Target: NodB homology domain-containing protein, from Bacteroidota

Target sequence: MPGDKKQVALTFDDGPVPEVTPWVLKLLKEENIKACFFCVGENVKRHPEVYRQILANGHQVGNHTFNHLQGLKTKDEDFFANIEKAAKYVDSRFMRPPHGWMRKSQYRKLVEKYQVVMWDLISRDYITKVSPDAVVSNVMNFVRPGSIIIFHDSVKAQKNLKPALPVVIKKLKQKGYQFTLLPEEG

Starting minibinder sequence: MEKNGLLFIVKKEGKKPVPLFFQFKEPTEEEQQKLIQELFQKGYRVLAAFAGKNPEKVKKELEEFVKKQ

All structures here were computed models of target and binder, and all binding outcomes were predictions drawn from them, not measurements.

## Mutant 1

Introducing E13H+Q32Y+R45F into the binder gave a large predicted decline from the starting design. Helix 1 residue Q32 had hydrogen-bonded to the target's G100 backbone and rested against W101, while loop residue E13 only grazed the target. Strand 3 residue R45 had formed a salt bridge with target D120, which phenylalanine cannot do. The mutant could not be placed reliably, so the cause stayed uncertain.

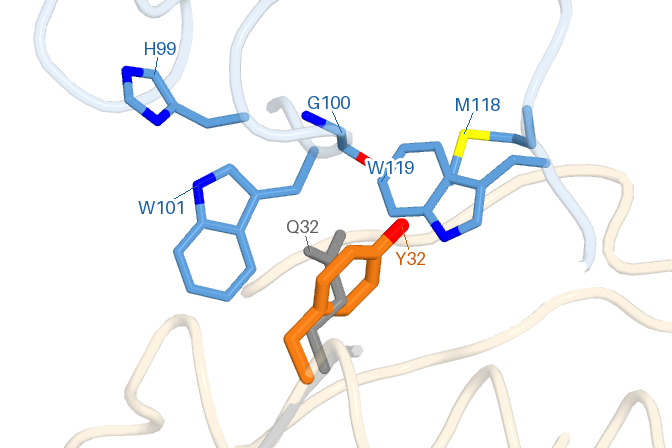
Q32Y near target G100 and W101, overlaid on the earlier design's pose, with the old side chain gray, the new one orange and target residues blue. Here and below, any dashes link polar atoms that lie close in one sampled model; only those that persist from model to model count as bonds in the text.

## Mutant 2

With K25P+Q33N in place, the target was predicted to be engaged better than by the starting design. Loop position 25 had no lasting target contact either way. In helix 1, the shorter N33 stayed against target I122 but gave up the hydrogen bond to Y126. Binder E30 gained a salt bridge with target R124, and binder Q32 traded a hydrogen bond to the target's G100 backbone for one to W101's, suggesting the helix had resettled. This became the running best.

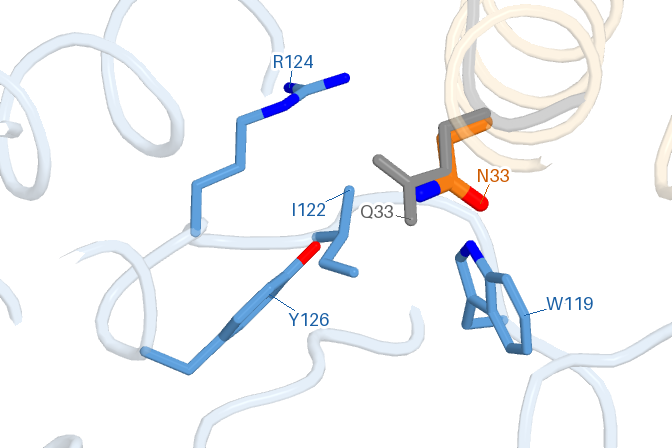
Q33N beside target I122 and Y126.

## Mutant 3

With Q37E+A48G, predicted binding weakened sharply. In helix 1, E37 left target F142 but stayed against L121, adding a salt bridge to R124 and a hydrogen bond to the I122 backbone. In strand 3, glycine removed the methyl group that A48 had set against target Y107. That loss, or a floppier strand, may have outweighed the new polar contacts.

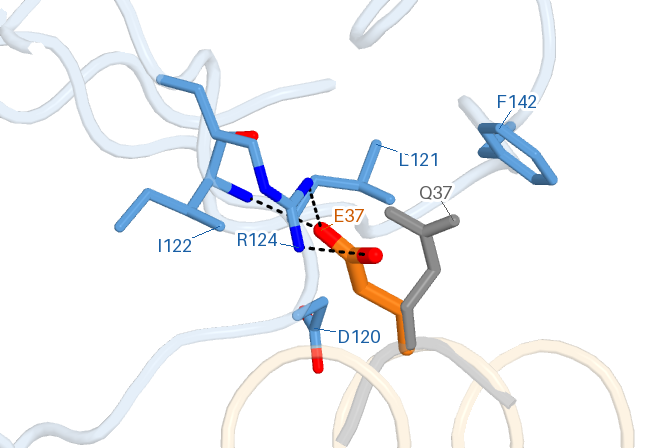
Q37E among target L121, I122, R124 and F142.

## Mutant 4

For Q37I+A48L, the prediction was much poorer binding. Binder Q37 had lain against target L121 and F142, and A48 against Y107. Both replacements were branched and hydrophobic, and leucine may have been too bulky where alanine fitted, but no trustworthy complex emerged to show it.

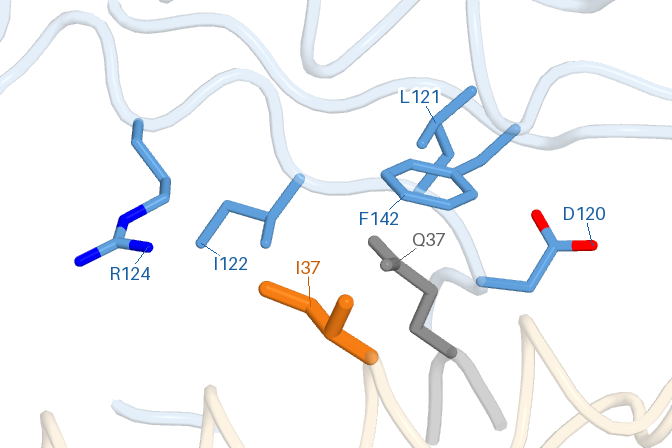
Q37I near target L121 and F142.

## Mutant 5

Introducing Q37K+F40L brought a steep drop in predicted binding, and the binder's placement was unresolved. The ring of F40, in helix 1, had covered target D120, R144 and S147, and leucine offered a smaller surface with no flat face. Lysine at 37 may also have put a positive charge too near target R124.

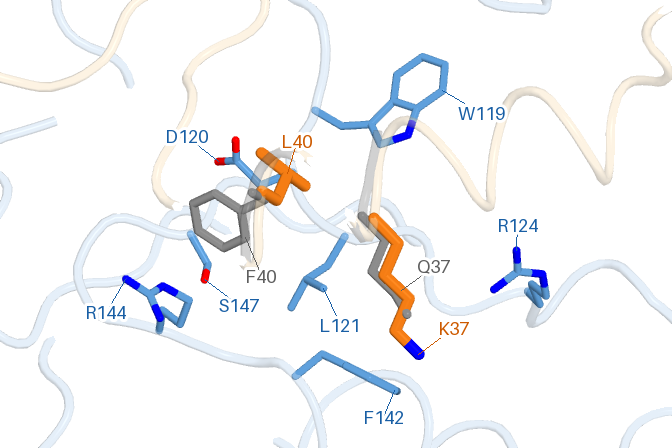
F40L and Q37K near target D120, L121, R144 and S147, overlaid on the earlier design's pose.

## Mutant 6

With E29Y+F65V in place, the target was engaged about as well in the model as by the running best. In helix 1, E29 had hydrogen-bonded to target H99 and touched W101, whereas Y29 spread across H99, W119, I122 and Y126. In helix 2, the small V65 lost the hold F65 had on target Y107 and R108. A gain may have offset a loss, and neither replacement was kept.

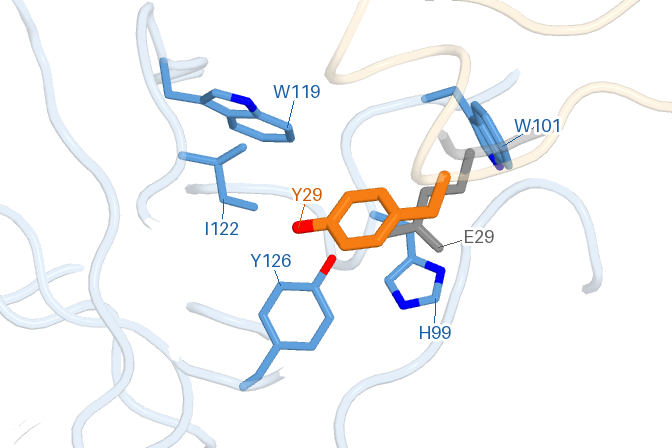
E29Y among target H99, W119, I122 and Y126.

## Mutant 7

With T28V+Q37H, modeled binding fell far below the running best. Loop position 28 only brushed target W101 either way. H37 lost glutamine's contact with target F142 and merely skimmed D120 and L121, and binder E30's salt bridge to R124 disappeared. The rigid ring may have fitted less well than a flexible side chain.

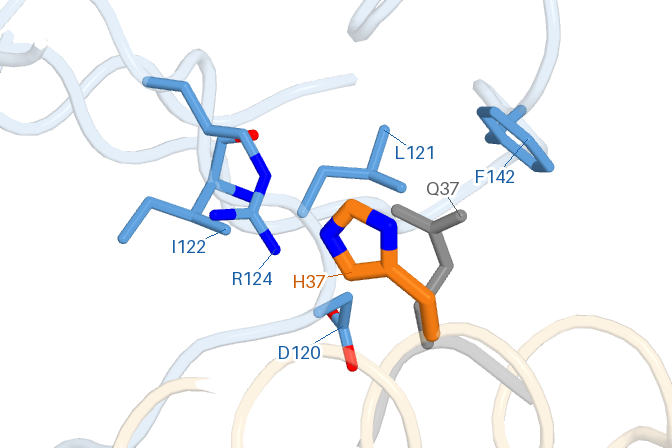
Q37H near target D120, L121 and F142.

## Mutant 8

The takeaway for F40L+L47M was a severe predicted deterioration. L47, in strand 3, had only skirted target Y107, V116 and M118. No dependable binding arrangement was found, as in the earlier mutant carrying F40L. This pointed to a need for the ring over target D120, R144 and S147, although F40L was never tried alone.

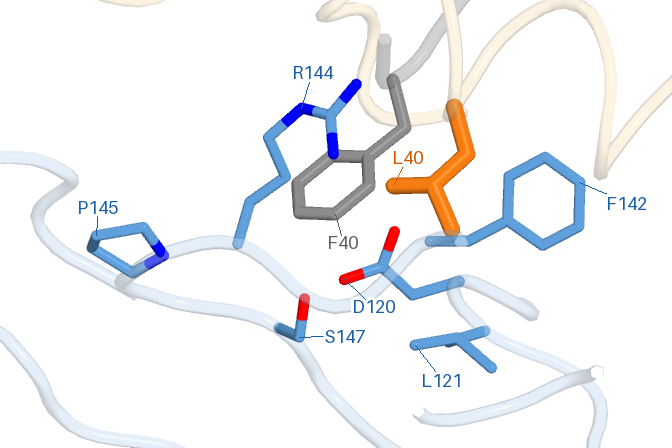
F40L near target D120, R144 and S147.

## Mutant 9

Introducing Q37E+R45K+V66L improved predicted binding. E37 again exchanged target F142 for a salt bridge with R124 while staying against L121. K45 preserved arginine's salt bridge to target D120 and hydrogen bond to the G146 backbone, and helix 2 position 66 remained off the interface. The new charge pair was a plausible source of the gain, which cast further suspicion on A48G in mutant 3. All three replacements entered the running best.

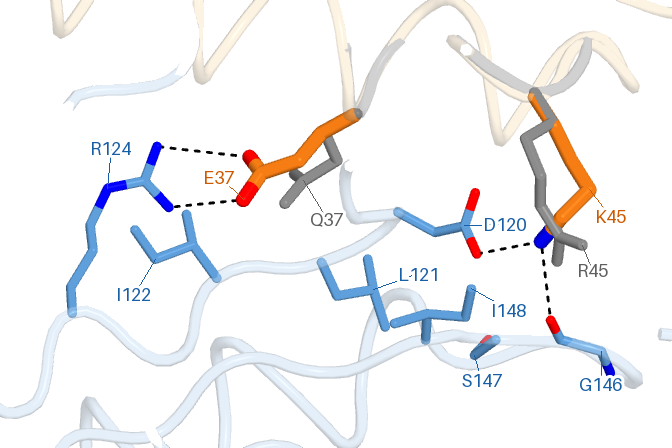
Q37E and R45K near target R124, D120 and G146.

## Mutant 10

With E30K+A49M in place, the target was predicted to be engaged far worse than by the running best. Reversing the charge at 30 broke the salt bridge with target R124. In strand 3, M49 reached target G100, W101 and M118, but the backbone hydrogen bond between A49 and target M102 was gone. Although binder A51 picked up such a bond, the longer side chain may have disturbed the strand's fit.

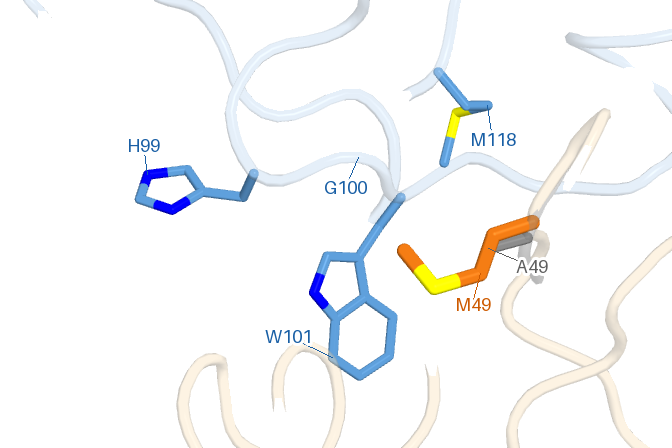
A49M among target G100, W101 and M118.

## Mutant 11

With Q32N+F50Y, predicted binding weakened greatly. The shorter N32 kept its hydrogen bond to the target's H99 backbone but lost the one to W101. In strand 3, Y50 retained target R103, K104 and Y107 but lost M102, perhaps because the added hydroxyl shifted the ring. Either loss could have mattered.

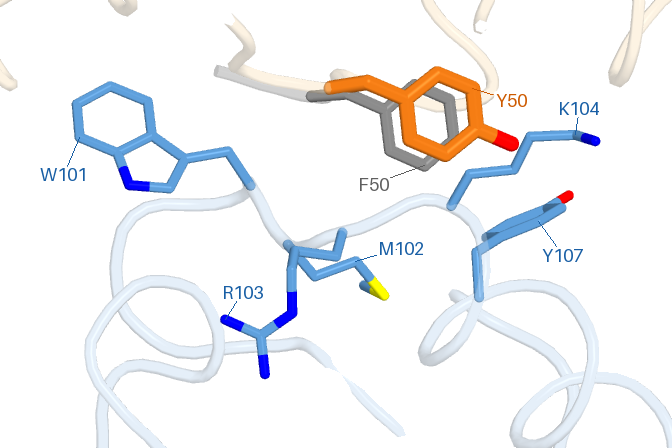
F50Y beside target M102, R103, K104 and Y107.

## Mutant 12

For E61Y+F65Y, the prediction was a major loss of binding. In helix 2, tyrosine at 61 removed the charge that had paired with target K104, and tyrosine at 65 added a hydroxyl to the ring that had met Y107 and R108. The lost salt bridge was a reasonable suspect, but the modeled complex was too uncertain to tell.

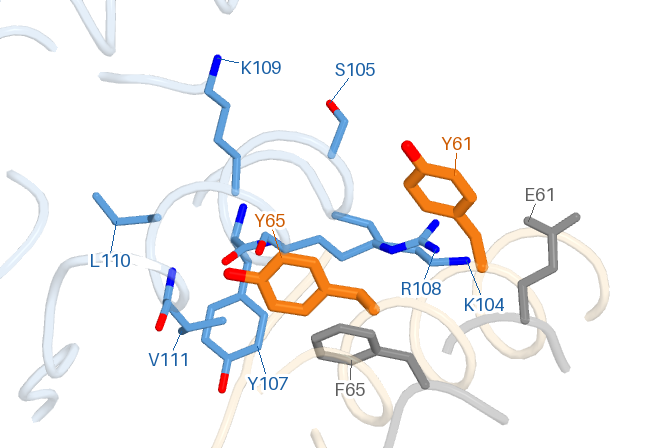
F65Y and E61Y near target K104, Y107 and R108, overlaid on the earlier design's pose.

## Mutant 13

Introducing P27Q+E29D+E37M produced a decline in predicted binding. Loop residue Q27 lay more fully against target W101 than proline had, and D29 hydrogen-bonded to both H99 and W101. M37 regained target F142 but gave up the R124 salt bridge, suggesting that charge was worth more here than hydrophobic contact.

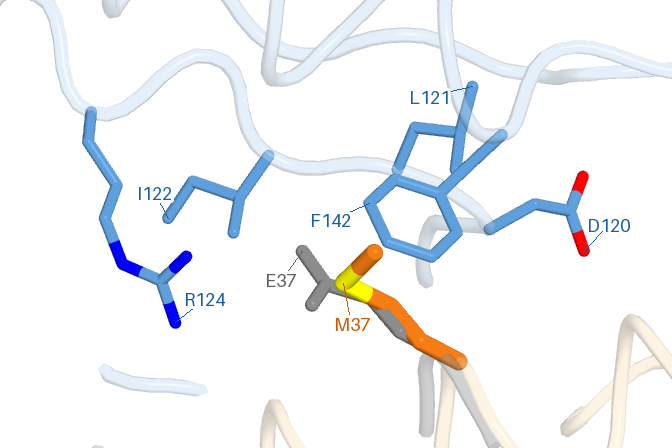
E37M among target L121, R124 and F142.

## Mutant 14

With N33M+L62Q in place, modeled engagement was much worse than for the running best. M33 lay against target I122 as asparagine had. In helix 2, L62 had rested on target K104, probably along its hydrocarbon stem, and polar glutamine let go. Binder I9, E37 and F50 also lost target Y107, L121 and M102, respectively, implying a wider loosening.

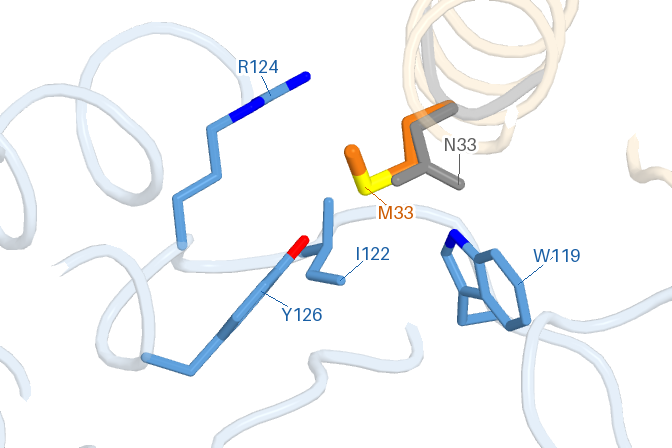
N33M beside target I122.

## Mutant 15

With E13Q+N33L+K45R, predicted binding weakened. Q13 removed a negative charge near target D4, and R45 kept lysine's polar contacts while adding I148, so neither looked harmful. L33, however, moved from target I122 to W119, and binder I36 and E37 lost D120 and L121, respectively. The branched hydrophobe may have nudged helix 1 out of position.

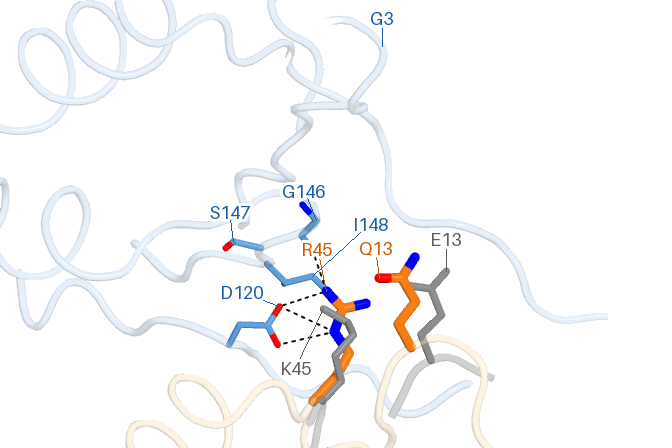
K45R and E13Q with target D120, G146, I148 and G3.

## Mutant 16

The takeaway for G52P+F65W was an improvement in predicted binding. Loop position 52 made no persistent target contact, though proline may have stiffened the loop. W65 kept target Y107 and R108 and extended to V111, consistent with a broad ring suiting this face of the target helix. The two effects were not separated, and both replacements joined the running best.

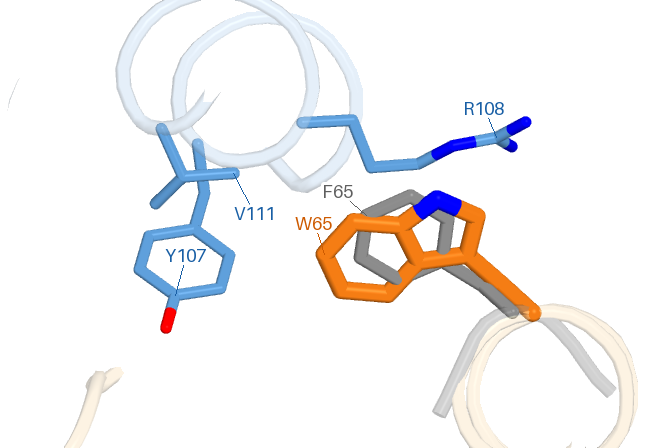
F65W against target Y107, R108 and V111.

## Mutant 17

Introducing E30L+K34E gave essentially no shift in predicted binding. L30 lost the salt bridge to target R124, and position 34, also in helix 1, only grazed R124 with either charge. The bridge from 30 therefore seemed dispensable, perhaps because E37 already paired with R124 or E34 compensated from a distance. The running best stood.

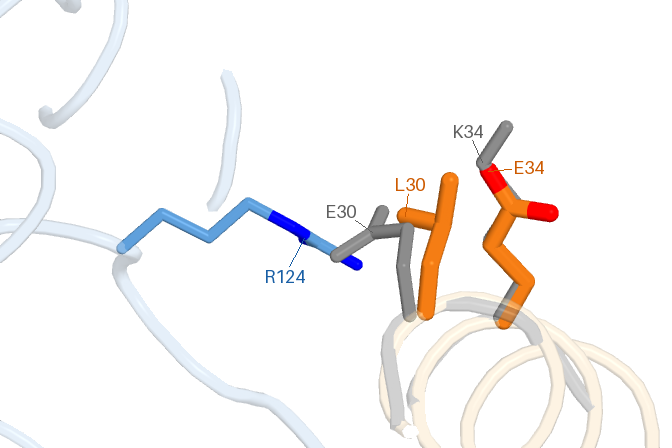
E30L and K34E near target R124.

## Mutant 18

With P27I+F50Q+V58S in place, predicted engagement was far poorer than for the running best, and the model settled on no credible arrangement. P27 had only brushed target W101, but F50 had spanned M102, R103, K104 and Y107, and V58 in helix 2 had leaned on K104. Making both 50 and 58 polar probably stripped the hydrophobic cover from that patch.

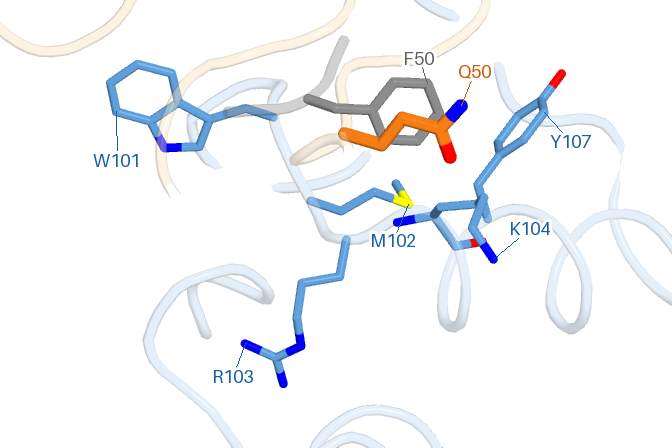
F50Q near target M102, R103, K104 and Y107, overlaid on the earlier design's pose.

## What the predictions favored

The best design overall was mutant 16, carrying K25P+Q33N+Q37E+R45K+G52P+F65W+V66L. It was predicted to bind far better than the start, with a confidently modeled interface.

Final sequence: MEKNGLLFIVKKEGKKPVPLFFQFPEPTEEEQNKLIEELFQKGYKVLAAFAPKNPEKVKKELEEWLKKQ

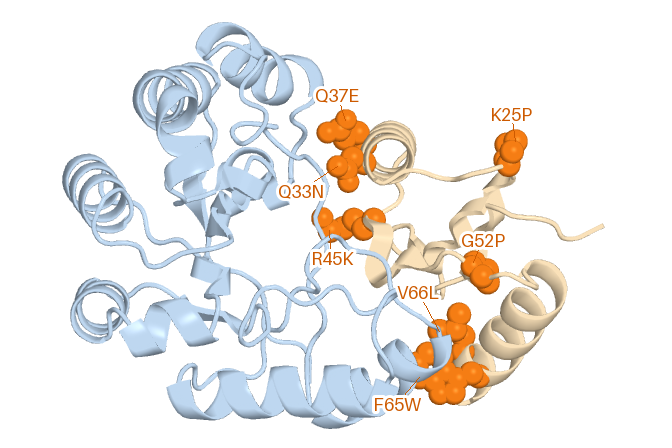
The final complex, with the target pale blue, the binder pale orange and side chains that differ from the start as orange spheres.

Because replacements always came in groups, the preferences at single positions were inferences. Along the target's loops, the predictions favored complementary charges: glutamate at binder 37 for R124, and lysine or arginine at 45 for D120. They also favored phenylalanine at 40 over D120, R144 and S147, glutamine at 32 to reach the H99 and W101 backbone, and the compact, polar N33 beside I122. Positions 29 and 30 appeared more forgiving.

Around target M102 and the helix bearing K104 and Y107, the predictions favored alanines at binder 48 and 49, with 49 pairing backbone to backbone with M102, and phenylalanine at 50. Target K104 was best served by hydrophobic V58 and L62 alongside acidic E61, and target Y107, R108 and V111 by tryptophan at 65.

The changes to avoid, on these predictions, were shrinking F40, resizing A48, enlarging A49, shortening Q32, making 33 a larger hydrophobe, adding polarity at 50, 58 or 62, placing lysine near target R124, and removing the charge at 37, 45 or 61.